Side-chain swaps in a minibinder against a YhcG N-terminal domain protein

The target is a bacterial YhcG N-terminal domain-containing protein, possibly just one domain of it. The site is largely helical, with adjoining loops, and mixes hydrophobic and basic side chains.

Target sequence: MAKRTTPAENTVYNNIRTVLVTARQKVYSAVNSAMVEAYWEIGRQIMEAQENQRAEYGTGLIKYLSERLTKEFGKGFTVTNLKYMRQFYSVFPIGHTLCDQLSWSHYRLLIRIENEPRREFYLKECVECNWSVRQLERQITSFFYERLLATRQEGKESVKHQKSSHRKEADGRK

Starting binder, 66 residues: MEITYEQIKSLLLDPAFLKGITREELEDFVIALKLNNPDSRKALEEVAETQPNPEVREIVREVLAG

Modelled complex:
Amino acid sequence: MAKRTTPAENTVYNNIRTVLVTARQKVYSAVNSAMVEAYWEIGRQIMEAQENQRAEYGTGLIKYLSERLTKEFGKGFTVTNLKYMRQFYSVFPIGHTLCDQLSWSHYRLLIRIENEPRREFYLKECVECNWSVRQLERQITSFFYERLLATRQEGKESVKHQKSSHRKEADGRK
Amino acid sequence: MEITYEQIKSLLLDPAFLKGITREELEDFVIALKLNNPDSRKALEEVAETQPNPEVREIVREVLAG
């Protein structure tokens, strides 16, 4: 008779398989983290160059960089993407506070949110809930933050109207 | 960080990985691979020819051409 596998052998196999799958995900995450840091630094370099030579650089610096970087390094350095990198630094000027859980695709969505309280809400929720880029985009486009604020305001207005009709406050606290 | 030819192939040929990311995420990742590791070009060229999904092949080819 052929030897049958045991439950203990299957468990070891599954544990090893998980280790290998996890190692593949670590490669993806490490690449993403390195590029986020690089794009932040590129944005810093552009911003500081334009501040040091404001009148001379104007709109020409980013176009010049786009043409040269595209020729040397290829795809990924359009005028639009370089503007996003500059904006990324502007929005998050302290690089060591960047979350390594988030990819460039996450940050591209977040930096497009002009209202700082709104942007901070989605950043915090995305990190805490471990949202994918698809989930983050869905929450932004469905106006989750705004709906939450509107619901809280409607609740406050309802309580305000009811409180003007005299209610006992002696009930228990919790 | 050291990314091997086999690690790149393993990841880019994994249907479960590809299903979990957007087209834009895949494109950004392939761009990053090309920038970070000169040997990654060999792996990307193989993926561009052998990947079953034509959308994935096209993305990789566009990045290699640029």
């Amino acid at each position: 008779m052929a030897k049958r596998t045991t439950p203990a052998e299957n468990t070891v196999y599954n544990n090893i398989r998980t280790v290998l799958v996890t190692a593949r995900q670590k490669v993806y995450s490490a690449v993403n983290s390195a590029m986020v840091e690089a794009y932040w630094e590129i944005g810093r370099q552009i911003m500081e160059a334009q501040e040091n030579q404001r009148a001379e650089y104007g709109t020409g610096l980013i176009k010049y960089l786009s043409e040269r970087l595209t020729k040397e390094f290829g795809k990924g350095f359009t005028v639009t993407n370089l503007k996003y990198m500059r904006q990324f630094y502007s929005v998050f000027p302290i690089g060591h506070t960047l979350c390594d859980q988030l990819s460039w695709s996450h940050y591209r969505l977040l930096i497009r949110i002009e209202n700082e309280p709104r942007r901070e809400f989605y950043l915090k929720e995305c990190v805490e809930c471990n949202w994918s880029v698809r989930q983050l985009e869905r929450q932004i486009t469905s106006f989750f933050y705004e709906r939450l604020l509107a619901t809280r305001q409607e609740g406050k207005e309802s309580v305000k109207h009811q409180k003007s009709s005299h209610r006992k406050e002696a009930d228990g606290r919790k | 960080m050291e990314i091997t030819y086999e690690q790149i192939k393993s990841l880019l040929l994994d249907p479960a990985f590809l299903k979990g990311i957007t087209r834009e995420e895949l494109e950004d990742f392939v761009i990053a691979l090309k920038l970070n590791n000169p040997d990654s070009r060999k792996a990307l060229e193989e993926v561009a020819e052998t990947q079953p999904n034509p959308e994935v092949r096209e993305i990789v080819r566009e990045v290699l051409a640029g």

At the outset, the binder's first helix and flanking loops lie against target Arg24, Val27, Tyr28 and Val31. Its second helix reaches target Met35, Phe73, Lys75, Phe77, Ser105 and Arg108. All structures and binding outcomes here are computational estimates, and none has been measured. Each design adds swaps to the current lead, the best binder so far.

1. G66S improves predicted binding. The binder's terminal glycine only grazes the target, whereas serine settles against target Gly74 and Lys75 and hydrogen bonds to the Lys75 backbone. That bond probably helps anchor the chain end, and this design becomes the current lead.

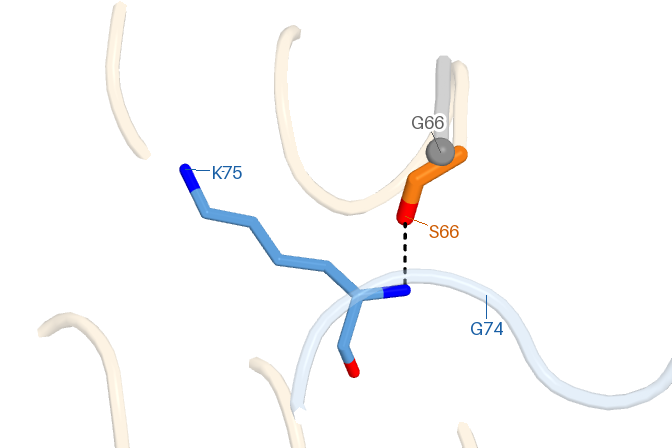
G66S beside target Gly74 and Lys75, with the old side chain in gray, the new one in orange and target residues in blue. The close-ups each come from a single predicted structure, whose polar contacts are dashed; the text follows the consensus of the predictions, so the two can differ.

2. With K19A/Q51N, predicted binding is reduced. Both are binder loop positions: Lys19 gives up a marginal contact with target Arg134, and neither residue at 51 engages the target consistently. The contacts offer little explanation, and the swaps are dropped.

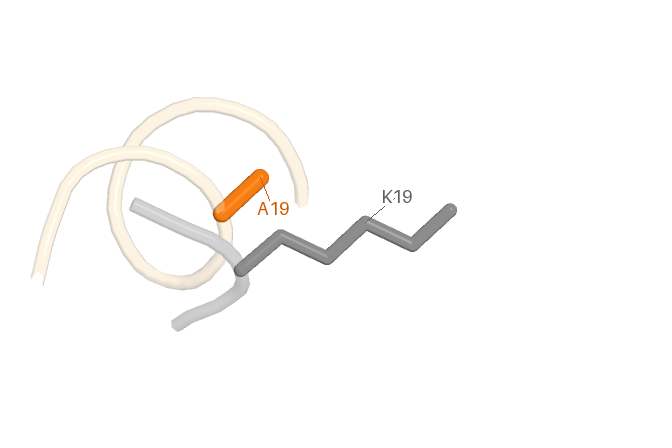
K19A, with no target residue near enough to draw.

3. Q7V/D14Y sharply reduces predicted binding, and the model cannot place the binder reliably. In the current lead, Gln7 of helix 1 brushes target Val27, while loop residue Asp14 forms a salt bridge with target Arg24. Tyrosine cannot supply that charge, a plausible cause, though the valine may also contribute.

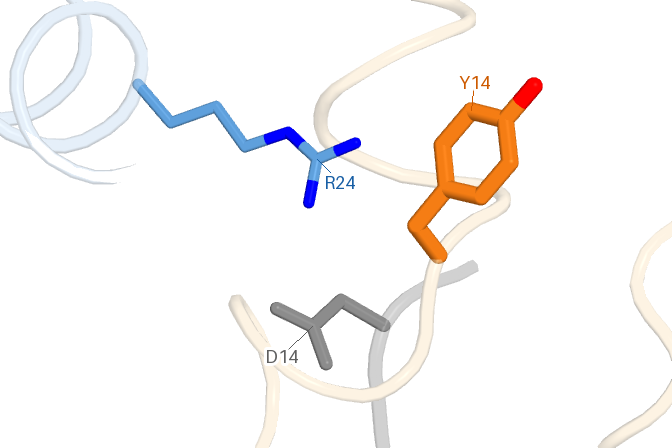
D14Y beside target Arg24.

4. For I3F/L35V, predicted binding is greatly reduced, with no dependable bound structure. Binder Ile3 normally rests on target Val27 and Val31, and Leu35 of helix 2 on target Phe73 and Phe77. Both replacements remain hydrophobic, so shape or reach presumably matters at one or both positions.

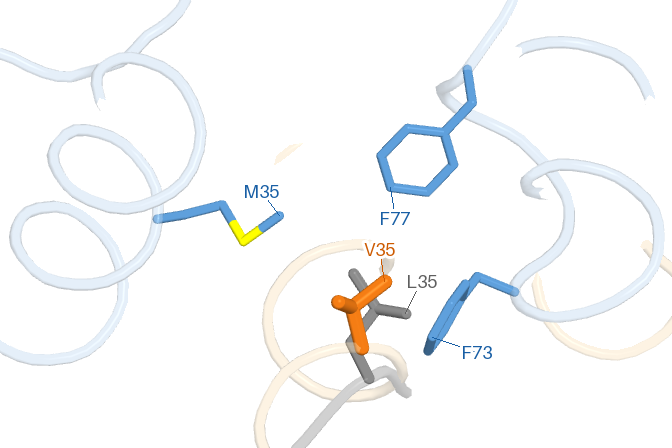
L35V with target Met35, Phe73 and Phe77.

5. D28E/A32R brings a large reduction in predicted binding and leaves the docking uncertain. On the current lead's second helix, Asp28 hydrogen bonds to target Ser105 and pairs with target Arg108, while Ala32 sits against target Met35. Glutamate may overshoot that polar arrangement, or arginine may be too bulky and charged for the alanine's place.

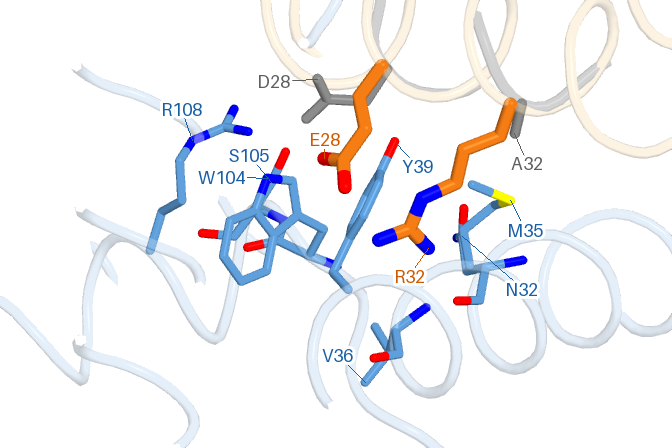
D28E/A32R laid onto the earlier design's pose, with target residues including Met35, Ser105 and Arg108.

6. N36L/E46D gives improved predicted binding and is carried forward. Asn36 on binder helix 2 has no stable partner, but leucine packs against target Val31, Ala34 and Met35; binder Met1 also gains contact with that valine. Position 46, on helix 3, stays out of the interface. Covering the hydrophobic patch is the likelier explanation, although neither swap is tested alone.

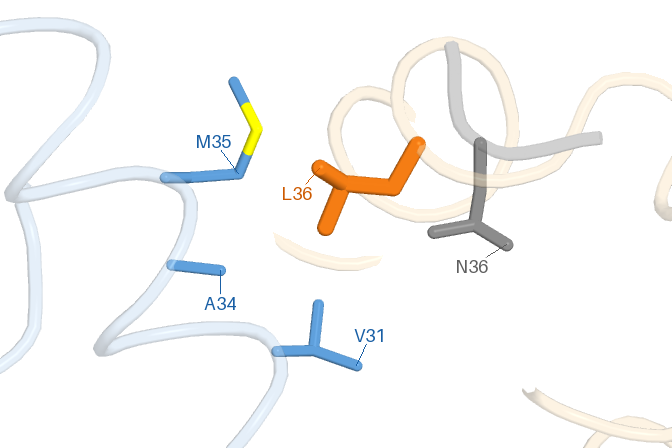
N36L with target Val31, Ala34 and Met35.

7. After E27R/L33E, predicted binding is much reduced, and no convincing complex emerges. Glu27 on binder helix 2 ordinarily forms a salt bridge with target Lys75, which arginine would tend to repel. The other swap puts a charge where binder Leu33 skims target Val31. Either mismatch could be responsible.

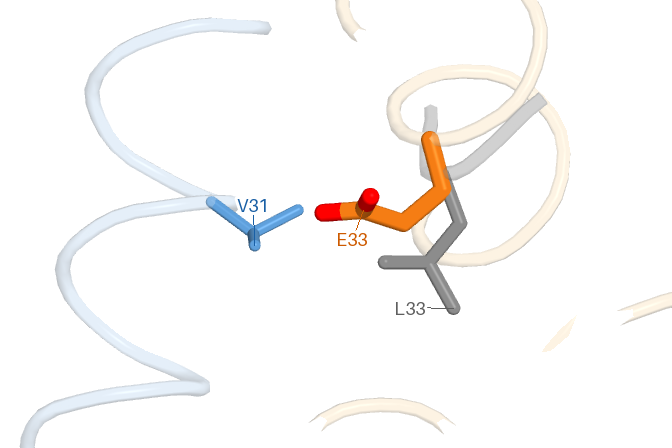
L33E beside target Val31.

8. L11P strongly reduces predicted binding. Leu11 in binder helix 1 lies against target Arg24 and Tyr28, while proline only grazes target Arg24 and Val27. Binder Ile3 also loses target Val31, and binder Glu24 its salt bridge to target Arg108. Proline lacks the backbone NH that a helix uses, so a distortion may be spreading across the interface.

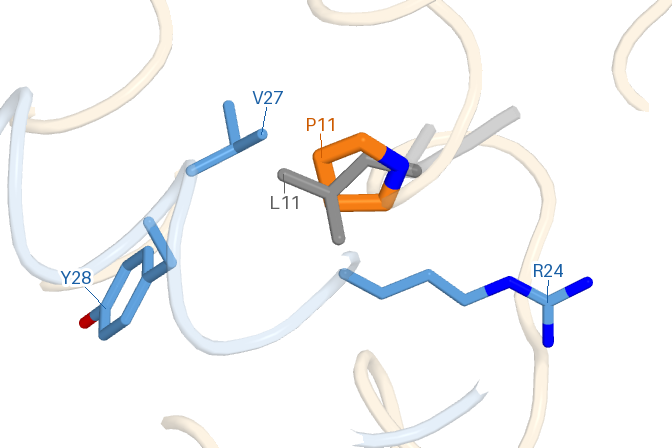
L11P with target Arg24, Val27 and Tyr28.

9. E25Y/I31V leaves predicted binding greatly reduced and the binder's placement unresolved. In the current lead, these helix 2 residues lean on target Val133 and Lys75, respectively. An aromatic ring may crowd the first spot, or valine may fall short at the second, but the pair cannot be separated.

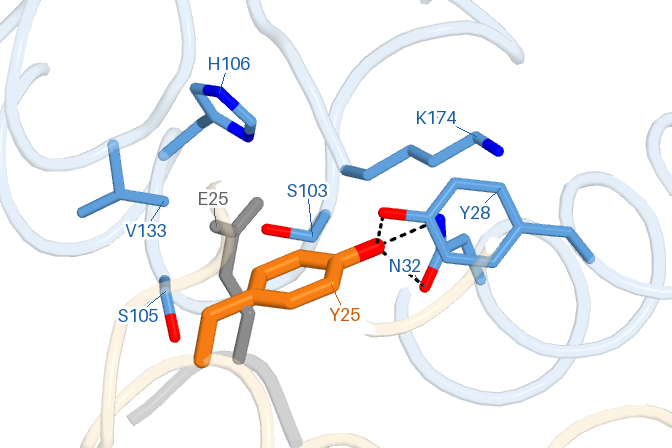
E25Y among target residues including Tyr28, Ser105 and Val133.

10. With S10G/A16E, predicted binding is improved, giving a new current lead. Ser10 on binder helix 1 surrenders a hydrogen bond to target Arg24, which glycine hardly reaches. In the following loop, Glu16 just meets target Arg17, where alanine had no regular contact. Charge attraction might help, but these contacts do not readily account for the gain.

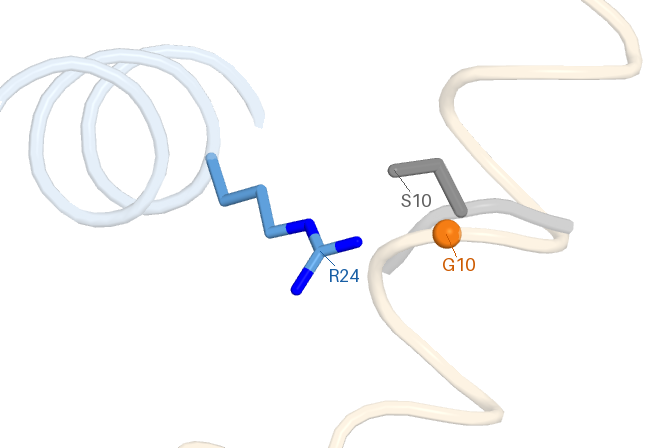
S10G beside target Arg24.

11. L11W/E25W reduces predicted binding severely, and the new contacts cannot be assigned with confidence. Binder Leu11 had fitted against target Arg24 and Tyr28, and binder Glu25 against target Val133. Tryptophan may be too large for either space. Both aromatics tried at 25 accompany losses, though each comes with a second swap.

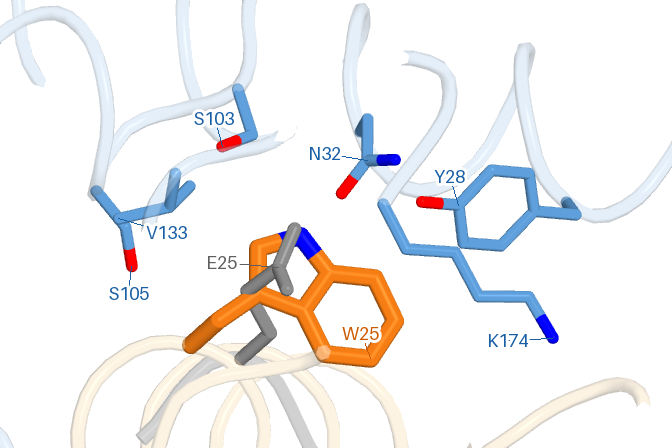
E25W among target residues including Tyr28, Ser105 and Val133.

12. L11V leaves predicted binding essentially unchanged. Valine keeps target Arg24 and trades target Tyr28 for Val27, while binder Leu33 and Leu35 pick up target Val31 and Met35, respectively. A smaller branched hydrophobe seems to serve about equally well, and the current lead retains leucine.

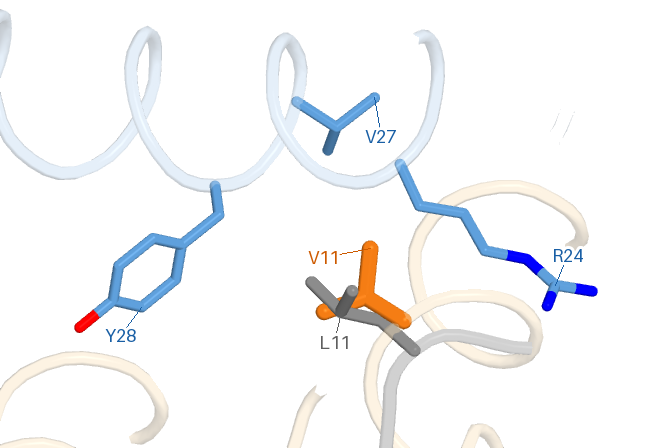
L11V with target Arg24, Val27 and Tyr28.

13. With G10W, predicted binding is sharply reduced. Where the binder's glycine scarcely meets target Arg24, tryptophan presses against both that residue and target Leu20. The added contact does not explain the loss; perhaps so large a ring is awkward to accommodate between the two helices.

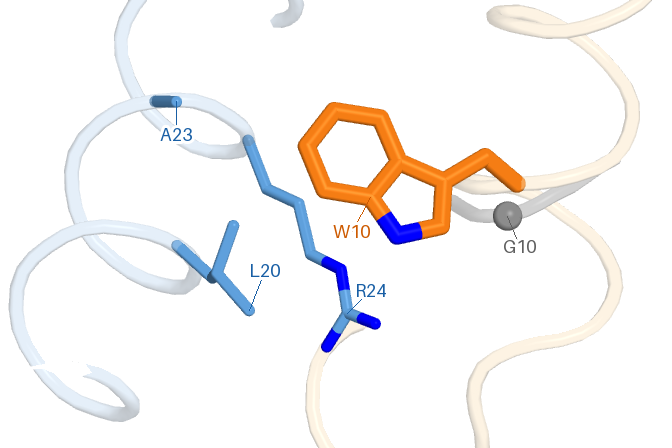
G10W with target Leu20, Ala23 and Arg24.

14. E16Q makes no appreciable difference to predicted binding. Glutamine, like glutamate, makes only glancing contact with target Arg17, suggesting that the charge at this binder loop position matters little. Glu16 stays in the current lead.

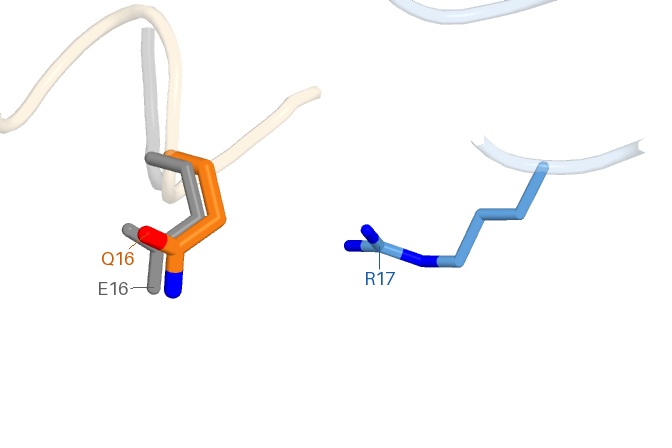
E16Q beside target Arg17.

15. Q7H/K34W greatly reduces predicted binding. Histidine loses the packing that binder Gln7 now makes on target Val27. On helix 2, Lys34 skims target Phe73 and Gly74, and tryptophan skims only Phe73. Binder Met1 and Ile3 also slip from target Val31 toward Val27, with Met1 leaving target Ala30 too. A displaced N-terminus may be the cost, though neither swap is isolated.

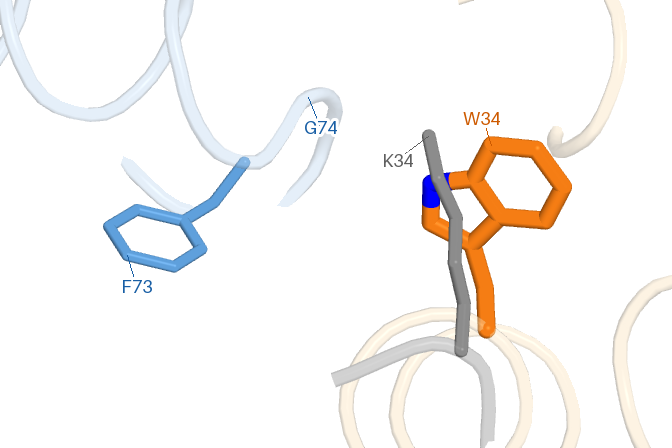
K34W with target Phe73 and Gly74.

16. For L11A/L35V, predicted binding is much reduced. Binder Ala11 loses target Tyr28 and keeps only a faint contact with target Arg24. Binder Val35 still meets target Phe73 and Phe77 and adds Met35, while binder Phe17 gains target Gln25. The undersized alanine looks the likelier cause, but L35V appears in design 4 as well and cannot be cleared.

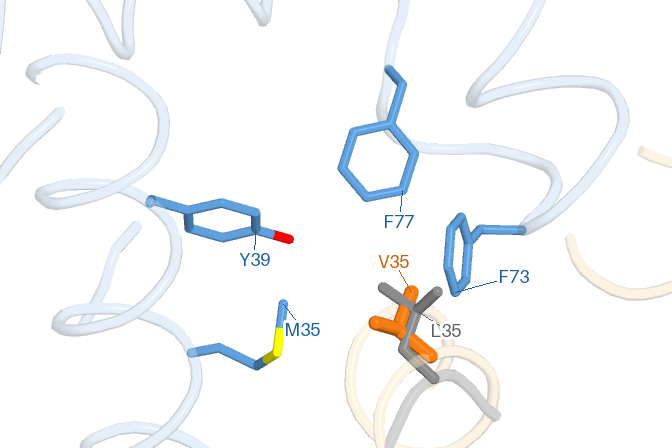
L35V with target Met35, Tyr39, Phe73 and Phe77.

17. L11V/F17I improves predicted binding, and both swaps are kept. In the binder loop, Phe17 rests on target Tyr28, whereas isoleucine spans target Arg24, Gln25 and Tyr28. Binder Val11 keeps leucine's partners and adds target Val27, and binder Leu33 and Leu35 again gain target Val31 and Met35. Since L11V alone is neutral, the gain points to F17I, at least alongside valine. Its branched shape may follow the target helix more closely than a flat ring.

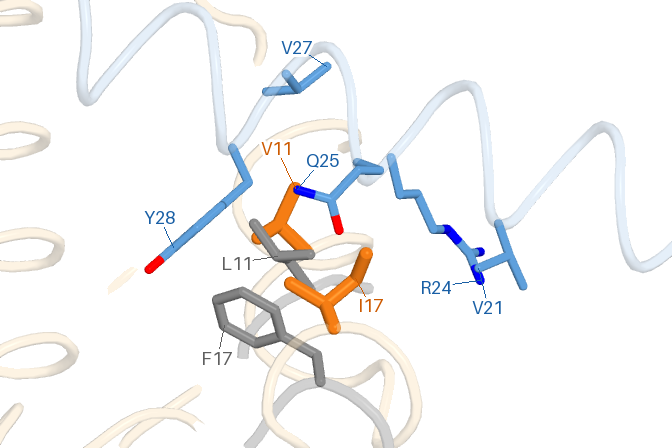
L11V/F17I with target Val21, Arg24, Gln25, Val27 and Tyr28.

18. D14F/I17T causes a large reduction in predicted binding. Binder Phe14 still lies against target Arg24 but cannot form the aspartate's salt bridge. Binder Thr17, smaller and more polar than isoleucine, loses target Gln25 and merely brushes target Arg24 and Tyr28. Both changes plausibly loosen this loop's hold.

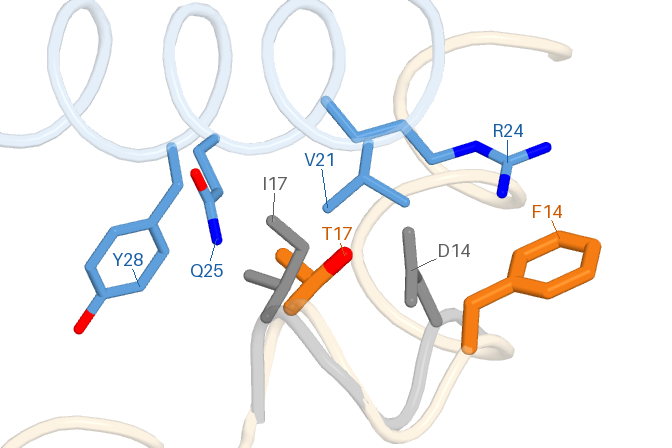
D14F/I17T with target Val21, Arg24, Gln25 and Tyr28.

The best design overall is design 17, carrying S10G/L11V/A16E/F17I/N36L/E46D/G66S. Its predicted binding is greatly improved over the start, and its interface is modelled with confidence.

Final binder: MEITYEQIKGVLLDPEILKGITREELEDFVIALKLLNPDSRKALEDVAETQPNPEVREIVREVLAS

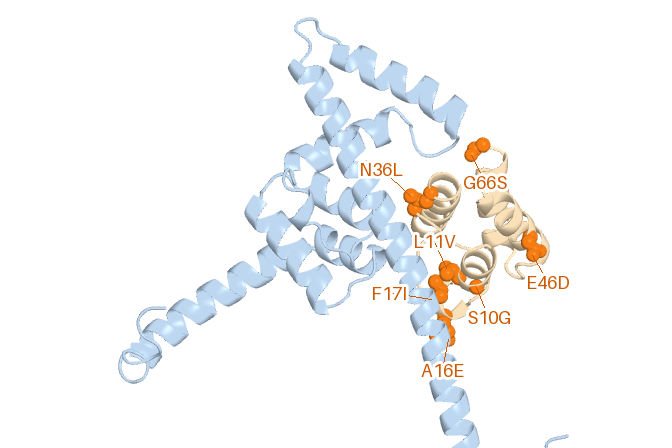
The final complex, with the target in pale blue, the binder in pale orange and side chains that differ from the start as orange spheres.

Against this target, the predictions favor moderately sized aliphatic side chains along the helical face from target Arg24 to Met35. On the binder, that means leucine or valine at 11, isoleucine at 17 (tested with Val11) and probably leucine at 36. Binder Met1, Ile3, Gln7, Phe29, Ala32 and Leu33 fill out this surface, and Leu35 extends it to target Phe73 and Phe77.

Around that core, the favored designs keep acids opposite the target's basic residues: binder Asp14 at target Arg24, binder Glu24 and Asp28 at target Arg108, and binder Glu27 and Glu62 at target Lys75, although none is tested singly. A serine at binder position 66 adds a hydrogen bond to the target backbone. The predictions most clearly disfavor proline at binder position 11 and tryptophan at 10. Paired swaps argue more tentatively against disturbing the salt bridges, putting aromatics at 3, 11 or 25, shrinking 11 to alanine or 17 to threonine, and placing charges at 32 or 33.